Biochemist: The target is the arginine repressor from Enterobacterales: MPTTTSPLKNLVLDVDHNDAVVVIHTSPGAAQLIARLLDSLGKSQGILGTIAGDDTIFVTPVQRLYRSEAA

The starting binder is a nanobody, numbered sequentially along its chain: QVQLQESGGGLVQAGGSLKLSCTASGLTSDNYVLGWFRQIARKKREFVASIDNGDGETNYLDSVKGRFIISRDDAKNTLYLQMNSLKPEDTAVYYCAALEFDLTRRRIRIDLYWGQGTQVTVSS

Predicted structure:
């Protein structure tokens, strides 16, 4: 669990995804903070859109999240 | 490691101005956004302003739009917030935040970094 020297804890608890959507789990109440920053990225940074609840963000990237890595 | 350092806070009378600075170092990706948040006493931290690293698109909290101007110096990785026509309700700790992300097909990463905060106090 990486930490910085910032006094404020990292509010992102987990990031997961399928080939189309990224799901971000956050500390309670933090999803809206993070989503506002993500919304400022727009298509130029690879994000089509986000939906945020209290502790969960769904992010739709511009490009499909391909996972064809050979094992 | 990513480090964010804010400066420029202080005490100012209503109607006055302040300019906040945030210097970012240690970012490992070209894909990031810098922004300002604030925490008013006894309230949740709220978004204030952000600027896109790519095309420079800006976004503002409605209540500060027209009064606050976000900008950056790309060569110095420094983010600024010019705060004009300050009101007592703008009193808060202002935080610089960096969201670094990688949404490529090979590795998904999203990391949020915060500065230590700088106090802005607007007296009537």
């Amino acid at each position: 669990m990486p930490t910085t020297t910032s006094p404020l804890k990292n509010l992102v608890l987990d990031v997961d995804h399928n080939d189309a959507v990224v799901v971000i789990h956050t500390s309670p109440g933090a999803a809206q903070l993070i989503a506002r920053l993500l919304d400022s990225l727009g298509k130029s940074q690879g994000i089509l859109g986000t939906i945020a609840g209290d502790d969960t963000i769904f992010v739709t990237p511009v490009q499909r999240l391909y996972r064809s890595e050979a094992a | 490691q990513v480090q964010l350092q804010e400066s420029g806070g202080g005490l100012v009378q209503a109607g006055g101005s302040l300019k906040l600075s945030c210097t970012a170092s240690g970012l490992t990706s070209d894909n990031y956004v810098l922004g300002w948040f604030r925490q008013i006493a006894r309230k949740k931290r709220e978004f204030v302003a952000s600027i896109d690293n790519g095309d420079g698109e800006t976004n503002y909290l409605d209540s500060v739009k027209g009064r606050f101007i976000i900008s950056r110096d790309d060569a110095k990785n420094t983010l600024y917030l010019q705060m004009n026509s300050l009101k007592p309700e703008d009193t808060a700790v202002y935080y610089c935040a960096a969201l670094e992300f990688d949404l490529t097909r090979r590795r998904i990463r999203i990391d949020l970094y915060w500065g230590q905060g700088t106090q802005v106090t607007v007296s009537s």

Structural biologist: Every structure here, and every verdict on whether binding rises, falls or holds, is computed rather than measured.

Biochemist: Do F101E and L103N make this a better binder in the predictions?

Structural biologist: No, a far worse one. In the binder's CDR3, Phe101 lies against the target's Leu41 and Gln45, and Leu103 against its Ile47. The variant has no reliable pose. Charged and polar groups probably suit this largely greasy patch poorly, though I can't separate the two mutations.

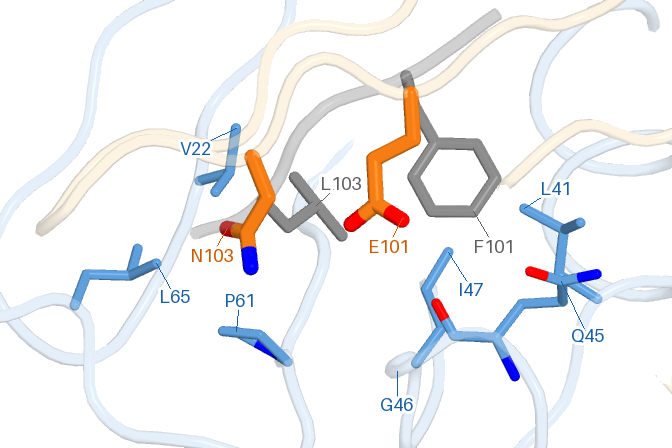
F101E and L103N laid onto the baseline pose near target Leu41, Gln45 and Ile47, with old side chains gray, new ones orange and target residues blue. Each close-up shows one of several predicted models, with close polar atoms joined by dashes; the description keeps to bonds found in a majority of the models.

Biochemist: Would G35K with L103V be expected to help or hurt the interaction?

Structural biologist: Hurt, badly. Gly35 in CDR1 just grazes the target's Leu37, so lysine may bring bulk and charge where there is little room. Valine also shortens the side chain that meets target Ile47. With no dependable pose, both explanations are inferences.

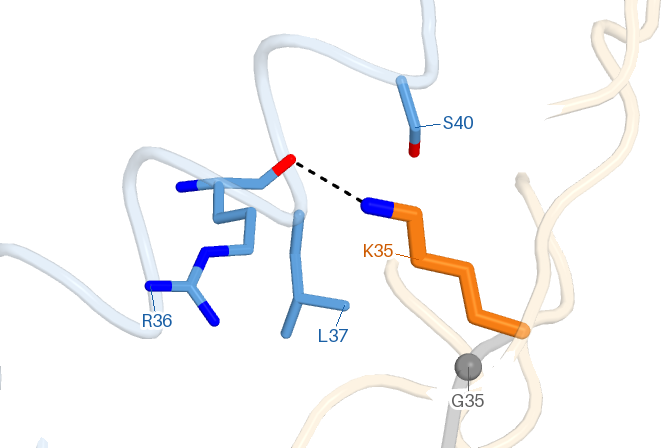
G35K near target Arg36, Leu37 and Ser40.

Biochemist: A basic question: what do G35M and R105Q do to predicted affinity?

Structural biologist: They reduce it sharply, and no convincing complex forms. Arg105 in CDR3 only brushes the target's Arg64 and Tyr66, so I suspect position 35 more. Methionine is uncharged, which suggests size alone could be a problem there.

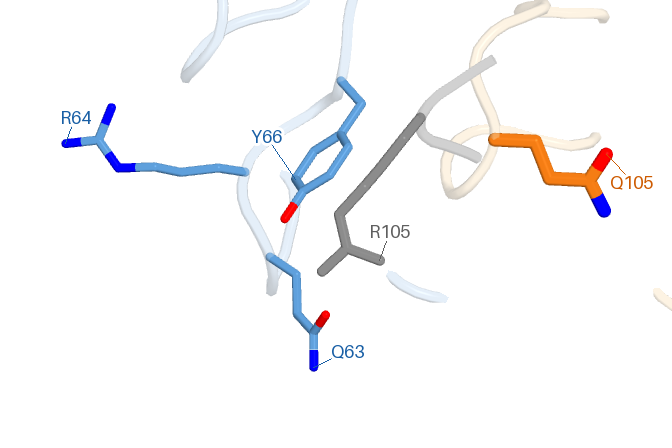
R105Q near target Gln63, Arg64 and Tyr66.

Biochemist: Predicted gain, loss or no change from L103V with L112R?

Structural biologist: A large loss. Leu112 in CDR3 nestles against the target's Leu11 and Ile34, where arginine's charge would be costly to bury. The variant can't be placed with confidence, and trimming Leu103 beside target Ile47 may contribute.

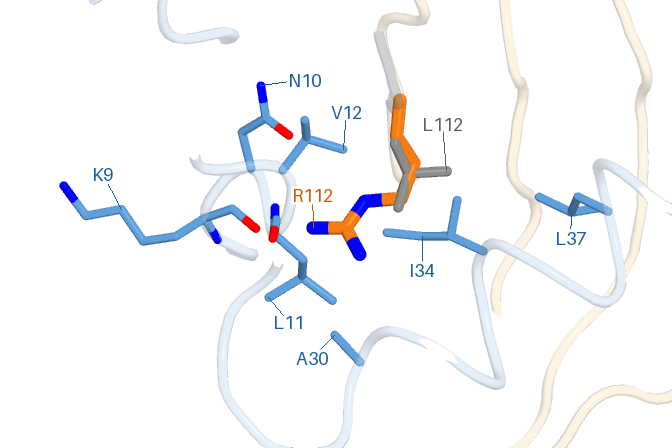
L112R laid onto the baseline pose near target Leu11, Ile34 and Leu37.

Biochemist: Judge the G35R and I108P variant: does modelled binding drop?

Structural biologist: Yes, steeply, leaving no trustworthy pose. Ile108 in CDR3 rests on the target's strand residues His17 and Val22. Proline offers less reach and constrains the loop, while arginine may crowd the space by target Leu37.

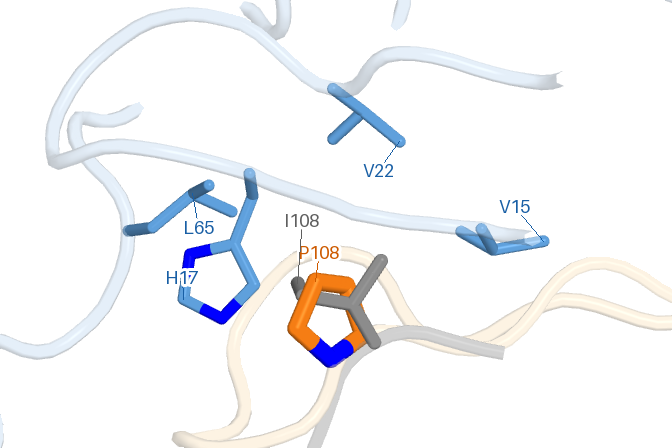
I108P near target Val15, His17, Val22 and Leu65.

Biochemist: Do V33W and G35L give a better predicted binder?

Structural biologist: No, a worse one. Val33 in CDR1 fits against Leu37 and Leu41 on the target's helix. Both replacements are hydrophobic, like that surface, yet the pose becomes uncertain. They may simply be too big.

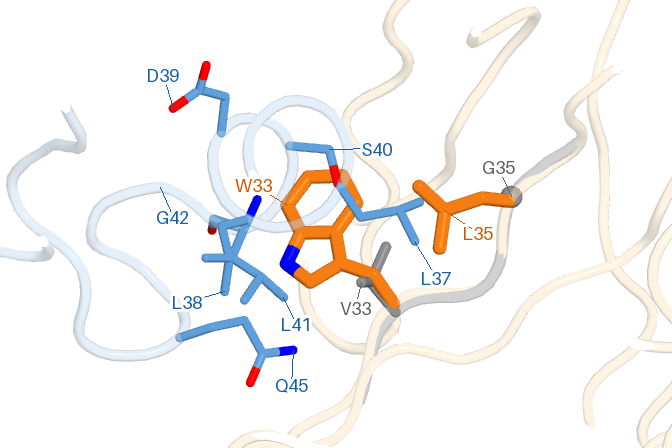
V33W and G35L laid onto the baseline pose near target Leu37, Ser40 and Leu41.

Biochemist: Would D55A with F101W help or hurt in the model?

Structural biologist: Neither, really. Position 55 in CDR2 stays peripheral, skimming target Gln45 instead of Ser44. Trp101 keeps phenylalanine's contact with target Leu41 but not Gln45, so another aromatic seems tolerated. The binder's Asp52 also loses its hydrogen bond to Gln45, and its Arg45 leaves target Leu33, at no evident net cost. The starting design remains the baseline.

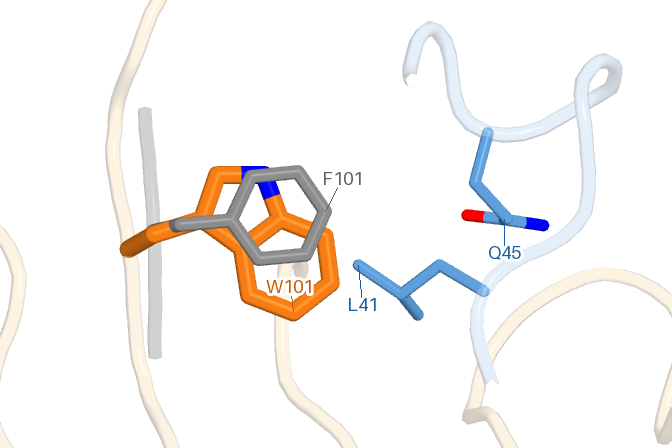
F101W near target Leu41 and Gln45.

Biochemist: What do G35F and D52M do to computed affinity?

Structural biologist: They reduce it, and the pose is unresolved. Methionine can't reproduce the hydrogen bond from Asp52 in CDR2 to target Gln45, but that bond looked dispensable in the previous step. A phenyl ring crowding target Leu37 is the likelier cause.

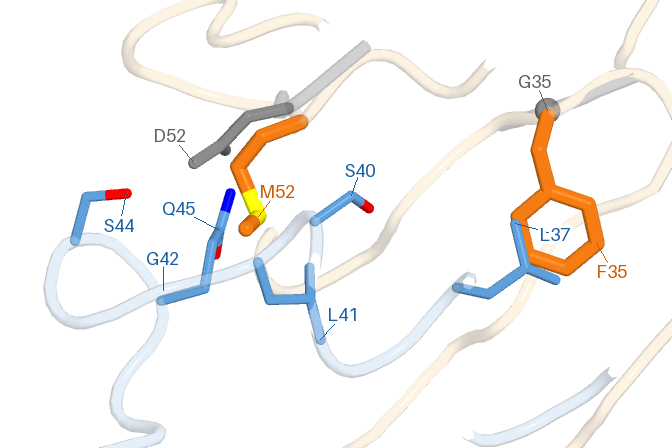
D52M and G35F laid onto the baseline pose near target Leu37, Ser40 and Gln45.

Biochemist: Gain, loss or no change predicted for T104Y with I110M?

Structural biologist: Gain, and this becomes the baseline. Both sit in CDR3. Thr104 has no consistent partner, whereas tyrosine reaches the target's Leu65. Met110 keeps isoleucine's contact with target Ile24. The binder's Leu99 picks up target Ile34, while its Arg45 lets go of Leu33. Extra nonpolar contact plausibly helps, but neither mutation can take the credit alone.

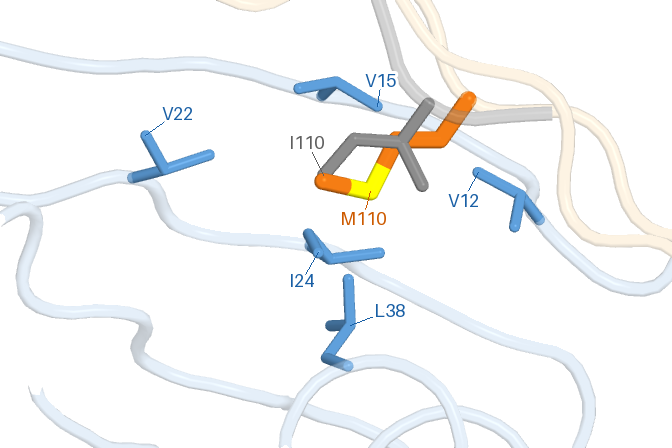
I110M near target Val12, Val15, Ile24 and Leu38.

Biochemist: Judge R105S with L112F: does predicted binding drop?

Structural biologist: No, it climbs a long way. Phe112 keeps leucine's contacts with target Leu11 and Ile34 and adds Leu37. Its backbone also hydrogen-bonds to target Asn10 and to the backbone of Leu11, so the ring may seat the loop more snugly. Ser105 merely grazes target Tyr66, where arginine has no stable contact in this baseline.

Elsewhere, the binder's Leu4, Phe47 and Leu103 gain target Leu8, Leu37 and Gly46 respectively, while Leu99 gives up Ile34. The contacts point to Phe112, without isolating it. Both mutations carry forward.

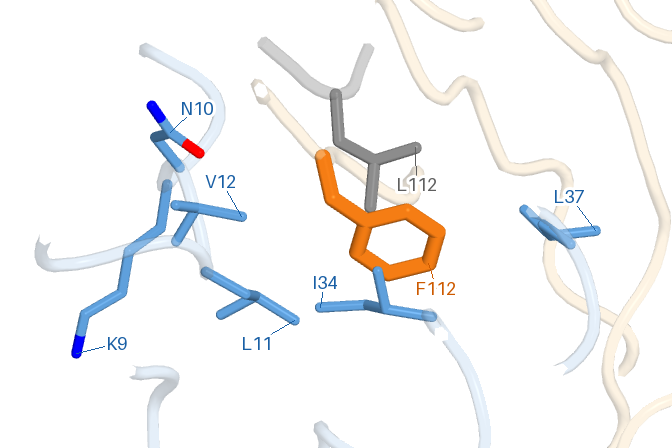
L112F near target Asn10, Leu11, Ile34 and Leu37.

Biochemist: Do G54I and M110V make the modelled binder better?

Structural biologist: Yes, they do, and both join the baseline. Gly54 in CDR2 hardly reaches target Gln45, while isoleucine lies against it. Met110 by now touches target Val12, Val15, Ile24 and Leu38, and valine keeps just Val15 and Ile24. The binder's Phe101 also loses target Gln45, and Leu103 loses Gly46. The new packing or valine's lower flexibility may compensate, but the contacts don't fully explain the gain.

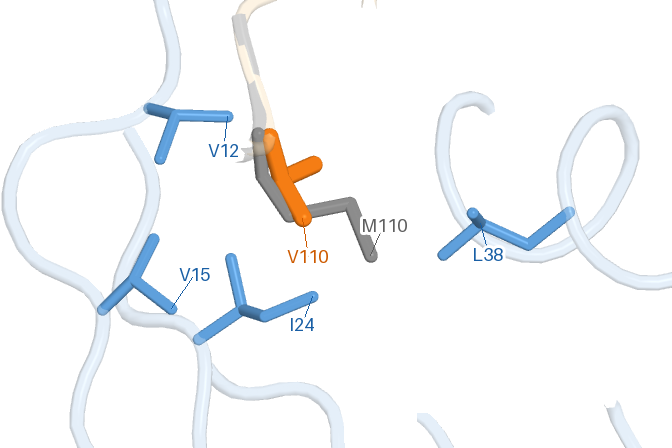
M110V near target Val12, Val15, Ile24 and Leu38.

Biochemist: Would L99A with Y113P be predicted to help or hurt?

Structural biologist: Hurt, severely. At one end of CDR3, Leu99 covers the target's Leu37 and Leu38. At the other, Tyr113 lies along its Leu8, Lys9 and Asn10. No credible pose remains, presumably because alanine is too short, proline lacks the broad aromatic face, or both.

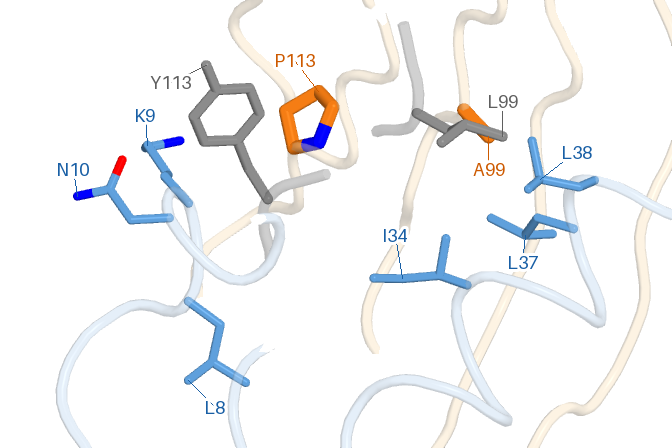
L99A and Y113P near target Leu8, Lys9, Asn10, Leu37 and Leu38.

Biochemist: What do Y104H and R106K do to expected affinity?

Structural biologist: They leave it about the same, so the baseline stands. Here Tyr104 hydrogen-bonds to the backbone of target Gly46, Val62 and Gln63 and lies against Gly46, Pro61, Gln63 and Leu65. Histidine holds no lasting contact. Lys106 in CDR3 trades arginine's contact with target Tyr66 for Ser68, and the binder's Ile108 loses target Leu65. The contacts don't explain why this costs so little.

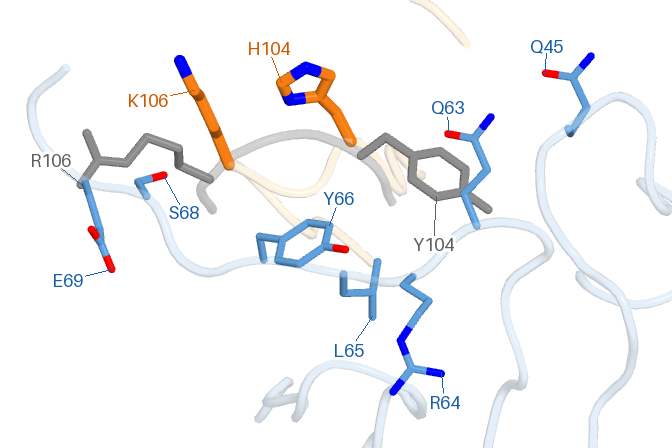
Y104H and R106K near target Gln63, Leu65, Tyr66 and Ser68.

Biochemist: Computed gain, loss or no change from F112N with Y113L?

Structural biologist: A heavy loss. Asn112 retains the backbone bond to target Asn10 and contact with Ile34, but loses Leu37 and both the packing and backbone pairing with Leu11. Leu113 leaves target Leu8 and only skims Lys9 and Asn10. The binder's Val33 takes up target Leu37 as Phe47 releases it. The smaller side chains probably leave this surface poorly covered.

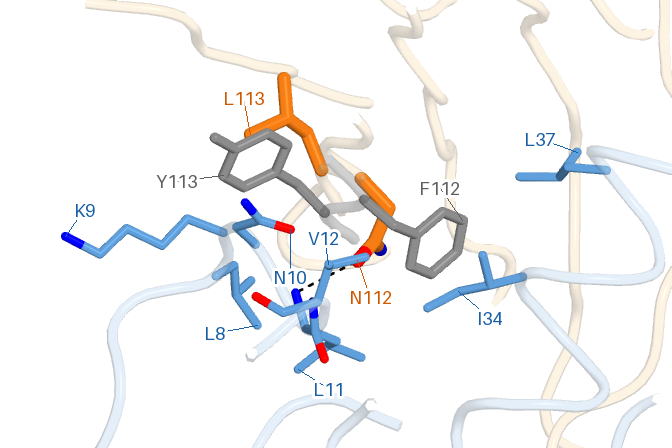
F112N and Y113L near target Leu8, Asn10, Leu11, Ile34 and Leu37.

Biochemist: Judge S50D with L99P: does binding drop in the prediction?

Structural biologist: Yes, drastically, with no reliable placement. Ser50 in CDR2 lightly touches the target's Leu37 and Ser40, so aspartate would put a charge beside a greasy helix face. Proline may distort CDR3 and, like alanine, lacks Leu99's reach toward target Leu37 and Leu38.

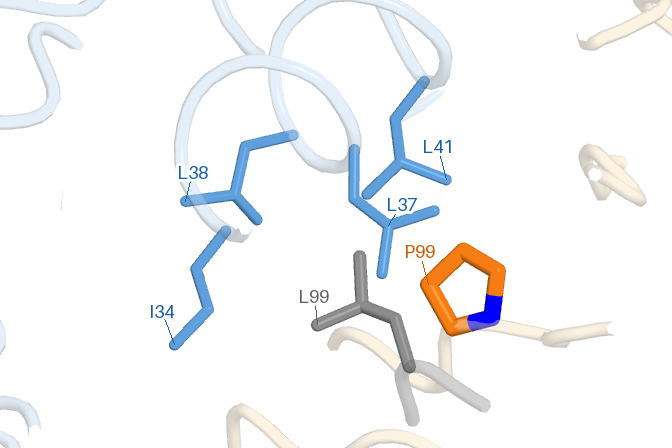
L99P near target Ile34, Leu37, Leu38 and Leu41.

Biochemist: Are L103D and Y113F predicted to make a better binder?

Structural biologist: No, a much worse one, without a settled pose. Phenylalanine preserves the ring that lies along target Leu8, Lys9 and Asn10, dropping only the hydroxyl. Aspartate replaces a leucine against target Ile47 with a charge, so it is my stronger suspect.

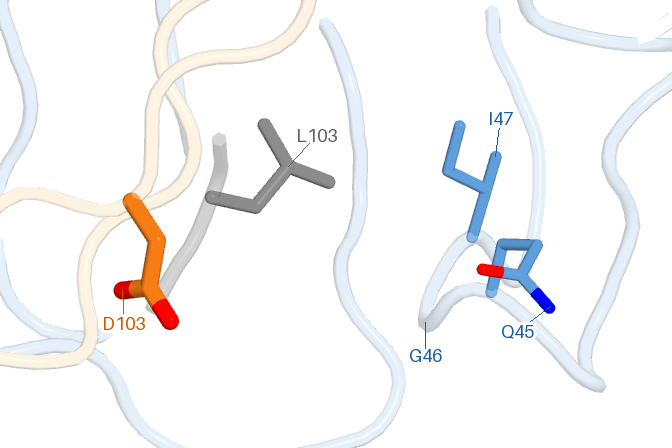
L103D laid onto the baseline pose near target Gln45, Gly46 and Ile47.

Biochemist: Would R106P with F112L help or hurt the modelled interaction?

Structural biologist: Hurt, a lot. Pro106 still meets target Tyr66, but Leu112 keeps only Ile34, losing Leu11, Leu37 and the backbone bonds. The binder's Leu4 and Tyr113 slip off target Leu8, and Asp111 loses its packing on Asn10, though Val33 gains Leu37. This roughly mirrors the earlier gain with Phe112, although proline may also strain the loop.

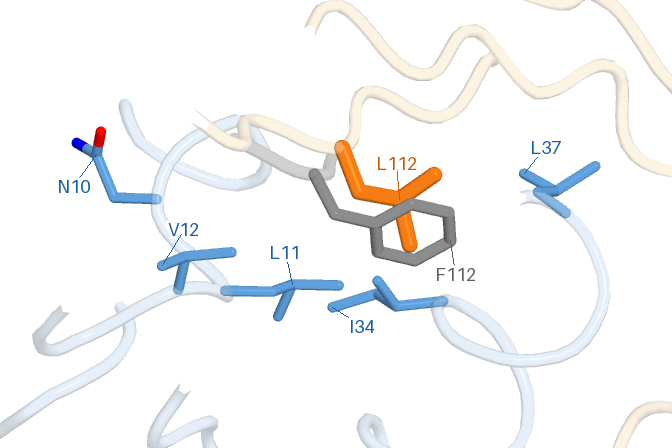
F112L near target Asn10, Leu11, Ile34 and Leu37.

Biochemist: What do I108K and F112Y do to predicted affinity?

Structural biologist: They reduce it greatly. Lys108 keeps target His17 and Leu65 but loses Val15 and Val22, which suit a branched hydrocarbon. Tyr112 retains phenylalanine's contacts, though its hydroxyl may sit badly among nonpolar residues. The binder's Gln116 gains target Pro7, while its Arg45 and Tyr113 lose Leu33 and Lys9 respectively.

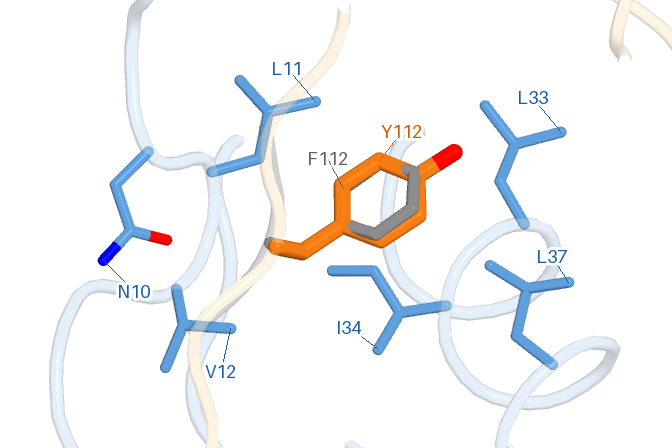
F112Y near target Leu11, Leu33, Ile34 and Leu37.

Biochemist: Gain, loss or no change expected from D111G with F112Y?

Structural biologist: A large loss. Asp111 in CDR3 rests on and hydrogen-bonds to target Asn10. Glycine only brushes Asn10 and Val12, and may loosen the loop, although the binder's Val110 gains Val12. Tyr112 again preserves the contacts. Both variants carrying it fare badly, but each has another plausible cause.

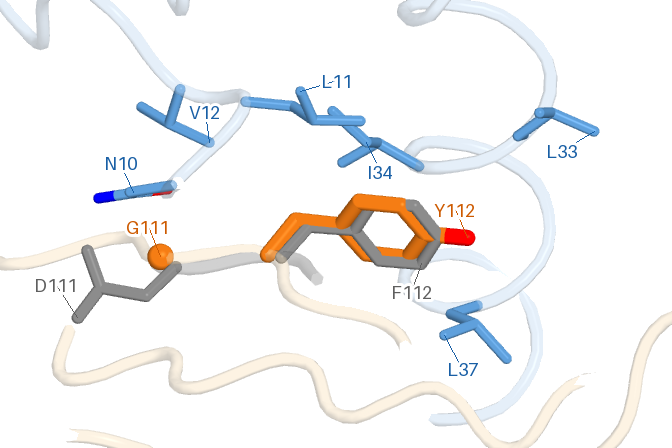
F112Y and D111G near target Asn10, Leu11, Val12 and Ile34.

Biochemist: Which design comes out best overall?

Structural biologist: The baseline reached with G54I and M110V. It differs from the start by G54I, T104Y, R105S, I110V and L112F, and is predicted to bind far better, with a confidently modelled interface.

Its sequence is: QVQLQESGGGLVQAGGSLKLSCTASGLTSDNYVLGWFRQIARKKREFVASIDNIDGETNYLDSVKGRFIISRDDAKNTLYLQMNSLKPEDTAVYYCAALEFDLYSRRIRVDFYWGQGTQVTVSS

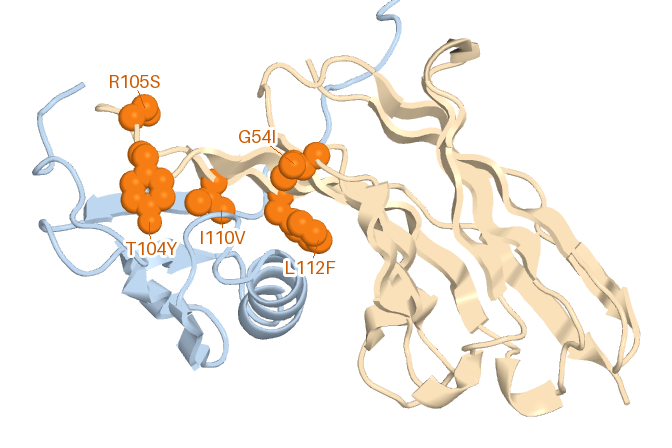
The final complex, with the target pale blue, the binder pale orange and side chains that differ from the start as orange spheres.

Biochemist: So what does this target want from a binder?

Structural biologist: The predictions favor well-fitted hydrophobic side chains, mostly from CDR3. Phe112 looks central, meeting target Leu11, Ile34 and Leu37 while its backbone bonds to Asn10 and Leu11. Beside it, they favor Asp111 as a polar partner for target Asn10 and Tyr113 along Leu8 to Asn10.

For the target's helix, they favor Leu99 on Leu37 and Leu38, and Val33 and an aromatic at 101 on Leu41, supported by the framework's Phe37, Phe47 and Trp114. Leu103 suits target Ile47, and the branched Ile108 and Val110 suit the strand surface around Val15, Val22 and Ile24. Ile54 adds contact with target Gln45, while positions 55, 104 and 106 seem more forgiving.

They disfavor replacing Gly35 with anything bulky, putting charge at 101, 103, 108 or 112, shrinking 99, 103 or 112, and introducing proline into CDR3. Tyrosine at 112 is also suspect. Because the mutations come in pairs, each single-position preference remains an inference.